# Nanobody interactions with YjaB

The target was the putative N-acetyltransferase YjaB.

Target sequence: MNKGDIRRAQVADAPAMARIVSDWEAATDWMPSIYGPEEIADMIREAMPEREMWVAGNPIEGYLSFDPKVNRVGGLYCRKTGAGLGKALMEKAKEGRDFIWLHTHEANEAAQRFYKREGFEEVSRHDGDIHKGLREVRMEWRR

Starting nanobody, numbered sequentially along the chain: QVQLQESGGGLVQPGGSLRLSCAASGTPVKLYPMGWYRQAPGKERELVASILGNGKTNYAESVEGRFTISRDNVKNTLYLQMNSLKPEDTAMYYCRDGYHDSWGQGTQVTVSS

Structure prediction before any mutation:
């Protein structure tokens, strides 16, 4: 695990962060894309003052968005699986905390397996995430 | 602290209309994705309609063309206009702030002849 490659995101990183999201959505057959990459970059920039956003790699290969006001992981995206980037980014959300939570889609089995390995437990499901109407799982982590 | 309070439910005949309201505090309804969900007896809670910060809306296929989600940013209130109601629309209806994962306590809608 290479913690030296993890740093706080800056405004200039938003296009690269957004490209990771839009590429993942384009490659994911059950995920309809509502927003283009420029729109996603705008959302990232608008959220940045209120979030802890961390990027991994040079060039950027992954990012995590965390909201410390509500202890929510808002997003975690990595271009490569199995390289330890997801774990390293998740450690930034866990540092100094005893509780964090997130939503993930029911169809996203790979993410659910990753979160379970990271110590998250599923606490509920419901039909319809608020953006796309897909089935959604709430998962929680407690130290 | 986000607080959401639904109102406007009731008993209505098939073909009738109702307007649900969700008064919000601790969250500006224009900034975060907001939605209406419903739960019929014996079923899981499902999304009915949502409105995102940029104004884009989403509707369940079963209600599209009959239901309209809207918001009043001055009153900080989310609305669901429900027209052409059917017995299948009978459920407890919940307002949700999708970002904070906050829910109201619900308002019952019953469509019965």
């Amino acid at each position: 695990m290479n913690k030296g490659d993890i740093r706080r995101a800056q405004v200039a990183d938003a296009p690269a962060m957004a490209r990771i999201v839009s590429d993942w959505e384009a490659a994911t057959d059950w995920m309809p894309s509502i927003y283009g990459p420029e729109e996603i970059a705008d959302m990232i920039r608008e959220a940045m003052p209120e979030r802890e956003m961390w990027v991994a790699g040079n060039p950027i290969e992954g990012y995590l968005s965390f909201d410390p006001k509500v202890n929510r992981v808002g997003g975690l995206y990595c271009r490569k699986t199995g390289a330890g980037l997801g774990k390293a980014l998740m450690e930034k959300a866990k540092e100094g905390r005893d509780f964090i939570w997130l939503h993930t889609h029911e169809a996203n089995e790979a993410a659910q397996r990753f979160y379970k390995r990271e110590g998250f437990e599923e606490v509920s499901r419901h039909d319809g995430d608020i953006h796309k109407g897909l089935r959604e799982v709430r998962m929680e982590w407690r130290r | 602290q986000v607080q959401l309070q639904e109102s406007g439910g009731g008993l209505v005949q098939p073909g009738g209309s109702l307007r649900l309201s969700c008064a919000a505090s601790g969250t500006p309804v224009k900034l975060y994705p907001m939605g209406w969900y419903r739960q019929a007896p014996g079923k899981e809670r499902e999304l009915v309609a949502s409105i995102l910060g940029n104004g884009k809306t989403n509707y369940a296929e079963s209600v599209e063309g009959r239901f309209t989600i809207s918001r009043d940013n001055v009153k900080n209130t989310l609305y669901l206009q429900m027209n052409s109601l059917k017995p299948e629309d009978t459920a407890m209806y919940y307002c949700r702030d999708g970002y904070h994962d906050s829910w109201g306590q619900g308002t019952q809608v019953t469509v019965s002849s």

All structures and changes in binding were predicted computationally, and none was confirmed by measurement.

## CDR3 and the target's strands

Asp101Asn altered a CDR3 residue that packed against the target's Trp101 and His103, hydrogen-bonded to that histidine and formed a salt bridge with target Arg138. The variant was expected to bind more weakly than the parent sequence. It could not be placed reliably on the target. Asparagine has nearly the shape of aspartate, so the negative charge probably mattered.

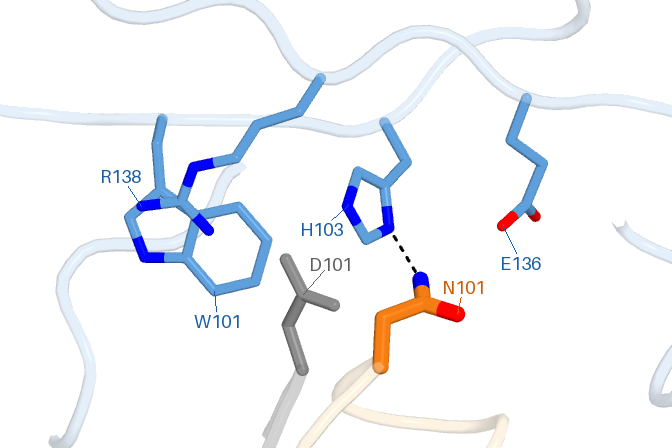
Asp101Asn, with the old side chain in gray, the new one in orange, and target Trp101, His103, Glu136 and Arg138 in blue. Each close-up shows one of several predicted models, with close polar atoms joined by dashes; the text goes by what most predictions agree on, which may be fewer bonds.

Asp101Pro replaced the same aspartate, the partner of target His103 and Arg138. Its predicted effect was a looser hold on the target. No dependable binding mode emerged, perhaps because proline both removed the charge and constrained the backbone.

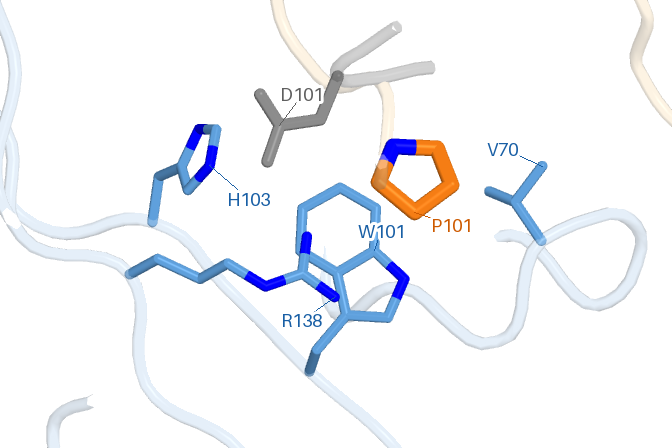
Asp101Pro with target Val70, Trp101, His103 and Arg138.

## CDR1, CDR2 and the target's loops

Tyr32Arg changed a CDR1 residue that only grazed target Arg51. Modelled binding improved greatly, and the variant became the parent sequence. Arg32 formed a salt bridge with target Glu50, the likely source of the gain. Elsewhere, the binder's Gly26 backbone, Tyr37 and Asn54 gained hydrogen bonds to target Lys69, the Asp129 backbone and Glu39, respectively, while its Tyr99 contacts rearranged.

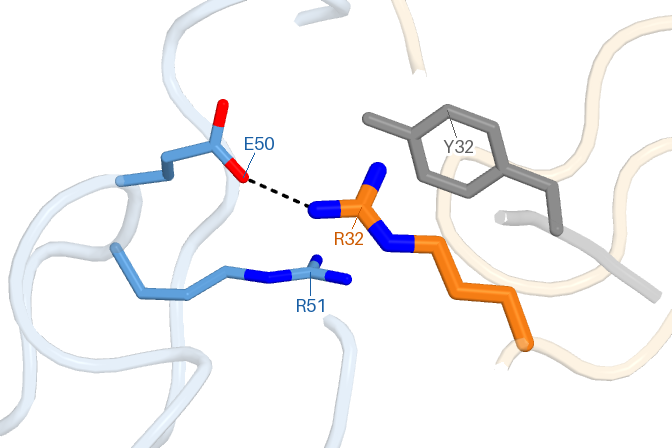
Tyr32Arg with target Glu50 and Arg51.

Val29Ile enlarged a CDR1 residue that had no persistent contact with the target. Predicted binding went down sharply. The complex was poorly defined, and the contacts offered no explanation.

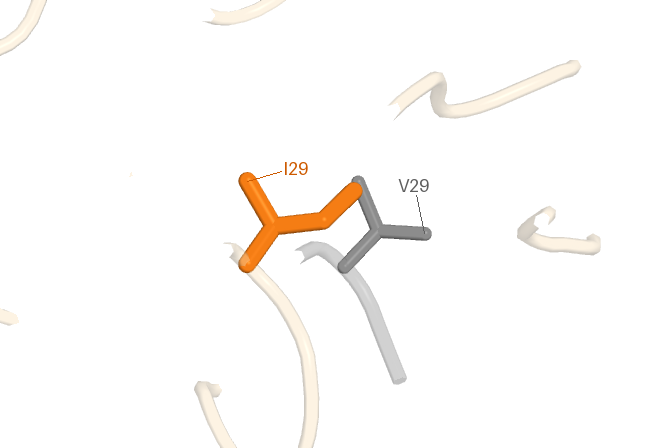
Val29Ile, with no target residue near enough to be drawn.

Leu52Val shortened a CDR2 side chain that lay against target Tyr35 and His131. The computed consequence was greatly weakened binding. No clear arrangement was found, possibly because valine was too short to span these two target loops.

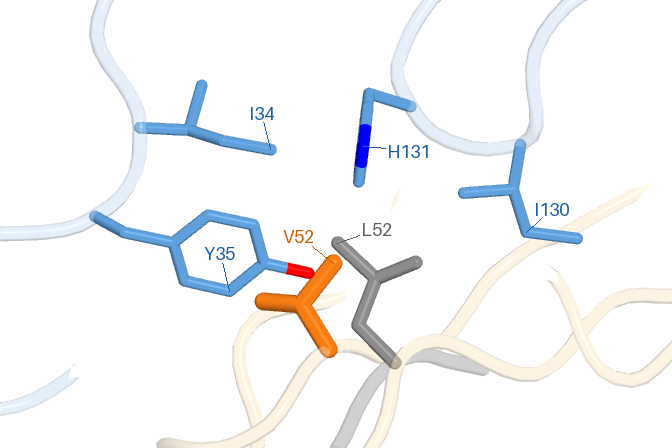
Leu52Val with target Ile34, Tyr35, Ile130 and His131.

## The target's helix and adjoining loop

Val29Ile/Tyr99Phe combined mutations in CDR1 and CDR3. Val29 had no lasting target contact, whereas Tyr99 packed against target Ala47 and Arg51, hydrogen-bonded to Glu50 and made backbone hydrogen bonds to Arg51 and Arg72. The variant was expected to bind more tightly, and both mutations were carried forward.

Phe99 kept the backbone bonds and packed against Ala47, Glu50 and Arg51, and framework Arg45 now touched target Asp127. Ile29 still made no steady contact. Since Val29Ile alone had been unfavorable, the comparison pointed to Tyr99Phe, whose ring may have fitted better without a hydroxyl to accommodate.

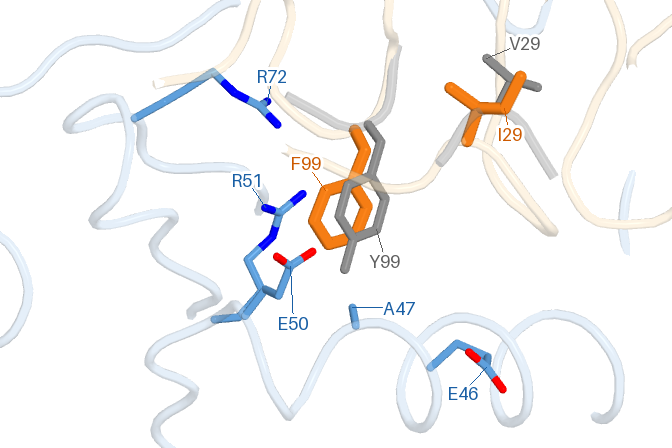
Val29Ile/Tyr99Phe with target Glu46, Ala47, Glu50, Arg51 and Arg72.

Gly53Trp added a large side chain at a CDR2 position that scarcely reached target Tyr35. The modelled hold on the target tightened, and this variant became the parent sequence. Trp53 lay against Asp42 and Met43 of the target's helix, although the binder's Asn54 lost its packing on Tyr35. The indole probably covered surface that glycine had left exposed.

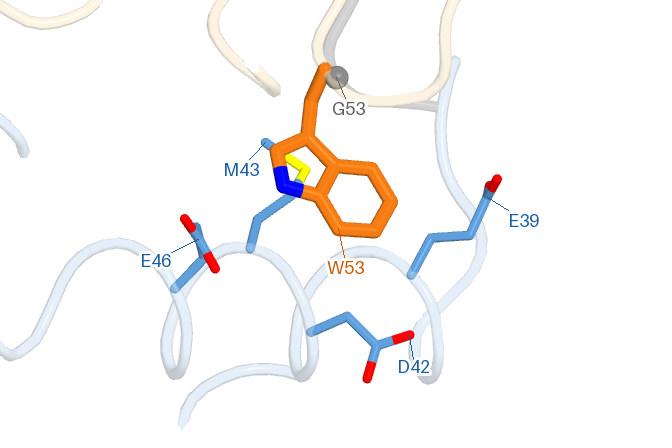
Gly53Trp with target Glu39, Asp42, Met43 and Glu46.

## CDR3 and CDR2 across the binding surface

Arg96His replaced a CDR3 residue that formed a salt bridge with target Glu136, hydrogen-bonded to His103 and the Gly128 backbone, and packed against Ile130. Predicted binding worsened greatly. The binder's placement became uncertain, presumably because histidine, shorter and mostly neutral, could not maintain this network.

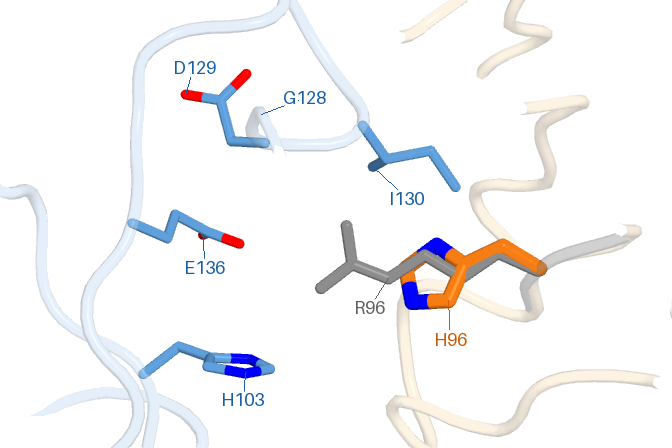
Arg96His, laid onto the parent's pose, with target His103, Gly128, Asp129, Ile130 and Glu136.

Arg96Val put a small nonpolar residue in place of the same arginine, which linked target Gly128 and Glu136. Computed binding fell steeply. No reliable complex was obtained, consistent with a side chain that offered neither charge nor hydrogen bonds.

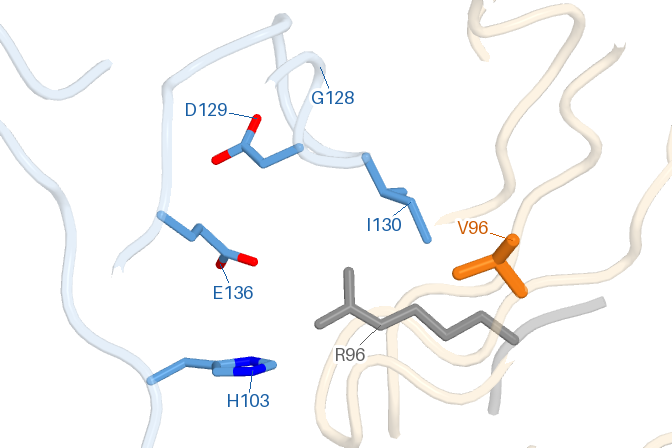
Arg96Val with target His103, Gly128, Asp129, Ile130 and Glu136.

Phe99Tyr restored the hydroxyl to the ring that rested on target Ala47, Glu50 and Arg51. The predicted result was much weaker binding. The binding mode was unresolved, as it had been when Tyr99 previously accompanied Ile29. This supported a preference for phenylalanine, at least with Ile29 present.

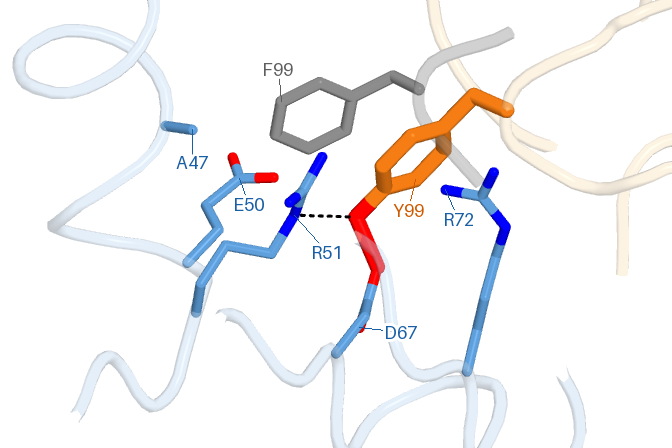
Phe99Tyr with target Ala47, Glu50, Arg51, Asp67 and Arg72.

Leu52Trp enlarged the CDR2 residue that touched target Tyr35 and His131. The variant was expected to bind more tightly and became the parent sequence. Trp52 retained both contacts, reached Ile34 and Lys132, and hydrogen-bonded to the His131 backbone. The binder's Tyr37 and Ser50 gained hydrogen bonds to the backbones of target Asp129 and His131, respectively, and its Leu47 packed against Lys132. Together with Leu52Val, this suggested that the space between the loops favored bulk.

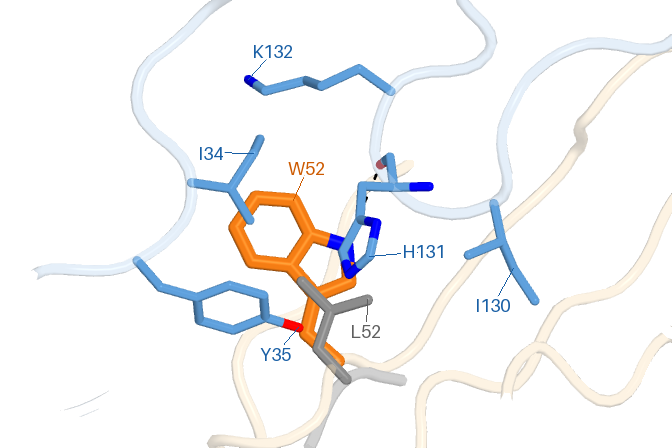
Leu52Trp with target Ile34, Tyr35, Ile130, His131 and Lys132.

Phe99Asn exchanged the ring lying on target Ala47, Glu50 and Arg51 for a small amide. The modelled hold became far looser. The binder had no well-defined position, probably because asparagine lacked the broad nonpolar face needed there.

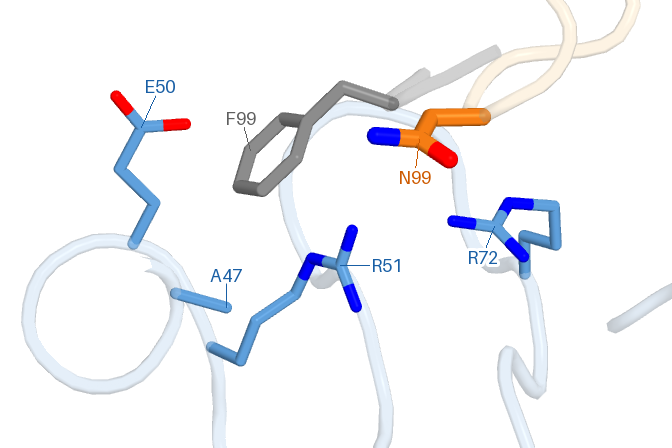
Phe99Asn with target Ala47, Glu50, Arg51 and Arg72.

Asp101Val removed a carboxylate that now packed against target Arg72 and Trp101 and hydrogen-bonded to His103. Predicted binding worsened markedly. As with asparagine and proline, no trustworthy complex emerged, suggesting that an acidic hydrogen-bond acceptor suited this site.

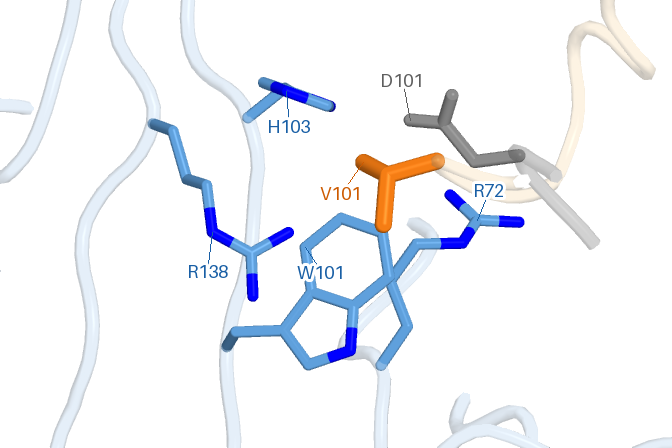
Asp101Val, laid onto the parent's pose, with target Arg72, Trp101, His103 and Arg138.

Ser50Thr/Asp97Arg altered two residues near target Ile130. Ser50 in CDR2 packed against it and hydrogen-bonded to the Ile130 and His131 backbones, while Asp97 in CDR3 only brushed it. Computed binding dropped sharply. The complex was ill defined. Crowding by the added methyl group or the charge reversal could have been responsible, but the mutations were not tested separately.

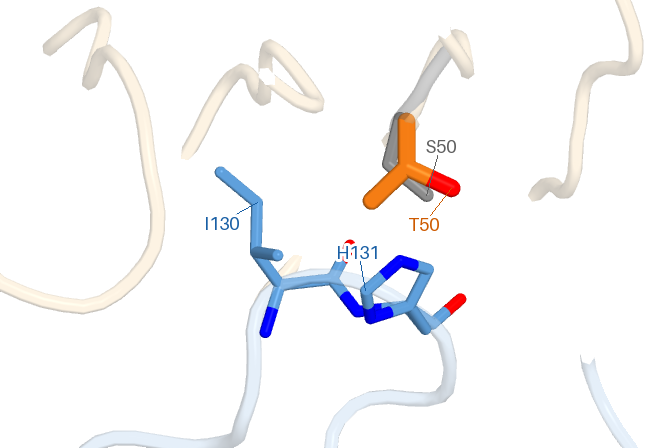
Ser50Thr from the double variant, laid onto the parent's pose, with target Ile130 and His131.

Arg96Ile replaced the arginine that contacted target Ile130, the Gly128 backbone and Glu136. The predicted consequence was severely weakened binding. Ile96 made only marginal contact with Ile130. The binder's Leu47 shifted from target Lys132 to Ile130, its Tyr37 lost the hydrogen bond to Asp129, and its Arg45 lost a salt bridge with Asp127. Arg96 therefore appeared to help seat the neighboring framework as well.

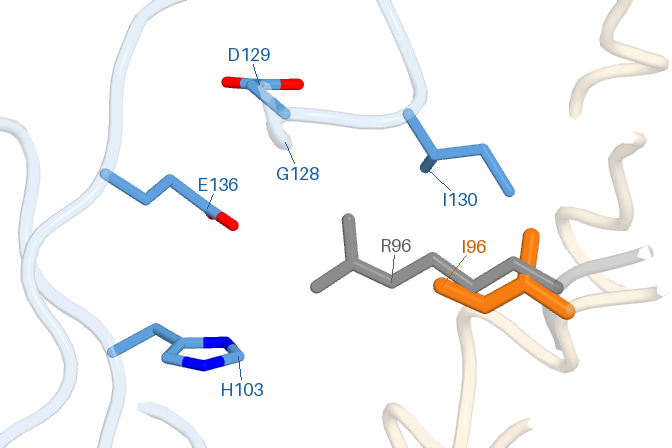
Arg96Ile with target His103, Gly128, Asp129, Ile130 and Glu136.

## Aromatic contacts along the helix

Trp53Tyr changed a residue that by now packed against target Tyr35, Glu39, Asp42 and Met43, hydrogen-bonded to Glu46 and made a backbone hydrogen bond to Tyr35. The variant was expected to bind about as tightly as the parent sequence, which was retained. Tyr53 kept the backbone bond and most of the packing, lost Glu39, and packed against Glu46 instead of hydrogen-bonding to it. Either large ring seemed able to cover the helix.

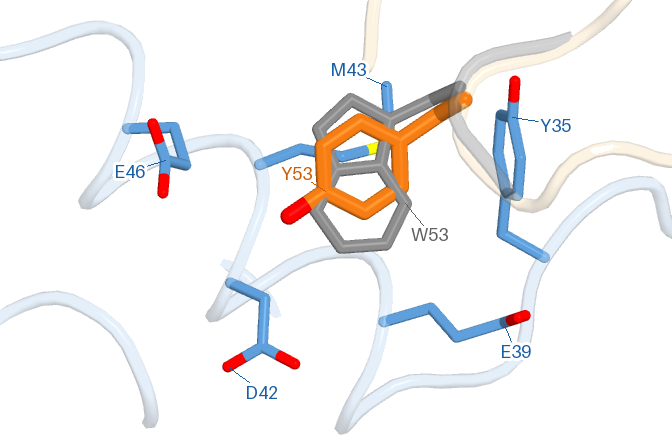
Trp53Tyr with target Tyr35, Glu39, Asp42, Met43 and Glu46.

Trp53His/Phe99Leu reduced both the ring covering target Asp42 and Met43 and the one resting on Ala47, Glu50 and Arg51. The modelled hold on the target was much looser. No convincing arrangement was found. Reduced packing was a plausible cause, although neither mutation could be blamed individually.

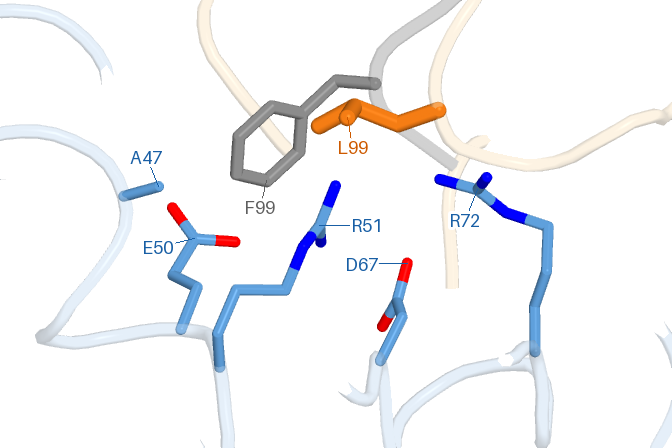
Phe99Leu from the double variant, laid onto the parent's pose, with target Ala47, Glu50, Arg51, Asp67 and Arg72.

## The complex and the target's preferences

The best design carried Val29Ile/Tyr32Arg/Leu52Trp/Gly53Trp/Tyr99Phe. It had a confidently modelled interface and was predicted to bind far more tightly than the starting nanobody.

Final sequence: QVQLQESGGGLVQPGGSLRLSCAASGTPIKLRPMGWYRQAPGKERELVASIWWNGKTNYAESVEGRFTISRDNVKNTLYLQMNSLKPEDTAMYYCRDGFHDSWGQGTQVTVSS

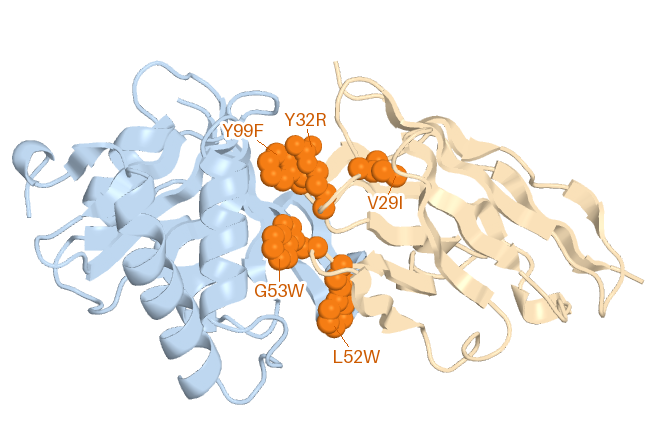
The final complex, with the target in pale blue, the binder in pale orange and the side chains that differ from the start as orange spheres.

The predictions favored three charged anchors on the binder: Arg32 opposite target Glu50, Arg96 opposite Glu136 and the Gly128 backbone, and Asp101 beside Arg72 and His103. They also favored aromatic packing, with tryptophan at binder position 52 between target Tyr35 and His131, tryptophan or tyrosine at 53 on the helix, and phenylalanine at 99 against Ala47, Glu50 and Arg51. The binder's Tyr37 and Ser50 held the target backbone between Gly128 and His131, and its Glu44 and Arg45 paired with target Arg135 and Asp127, although none of these was mutated alone.

The predictions argued against removing the charge at binder positions 96 or 101, shortening the side chain at 52, and placing asparagine or tyrosine at 99, particularly tyrosine alongside Ile29. Ile29 itself was carried along without evidence of a benefit of its own.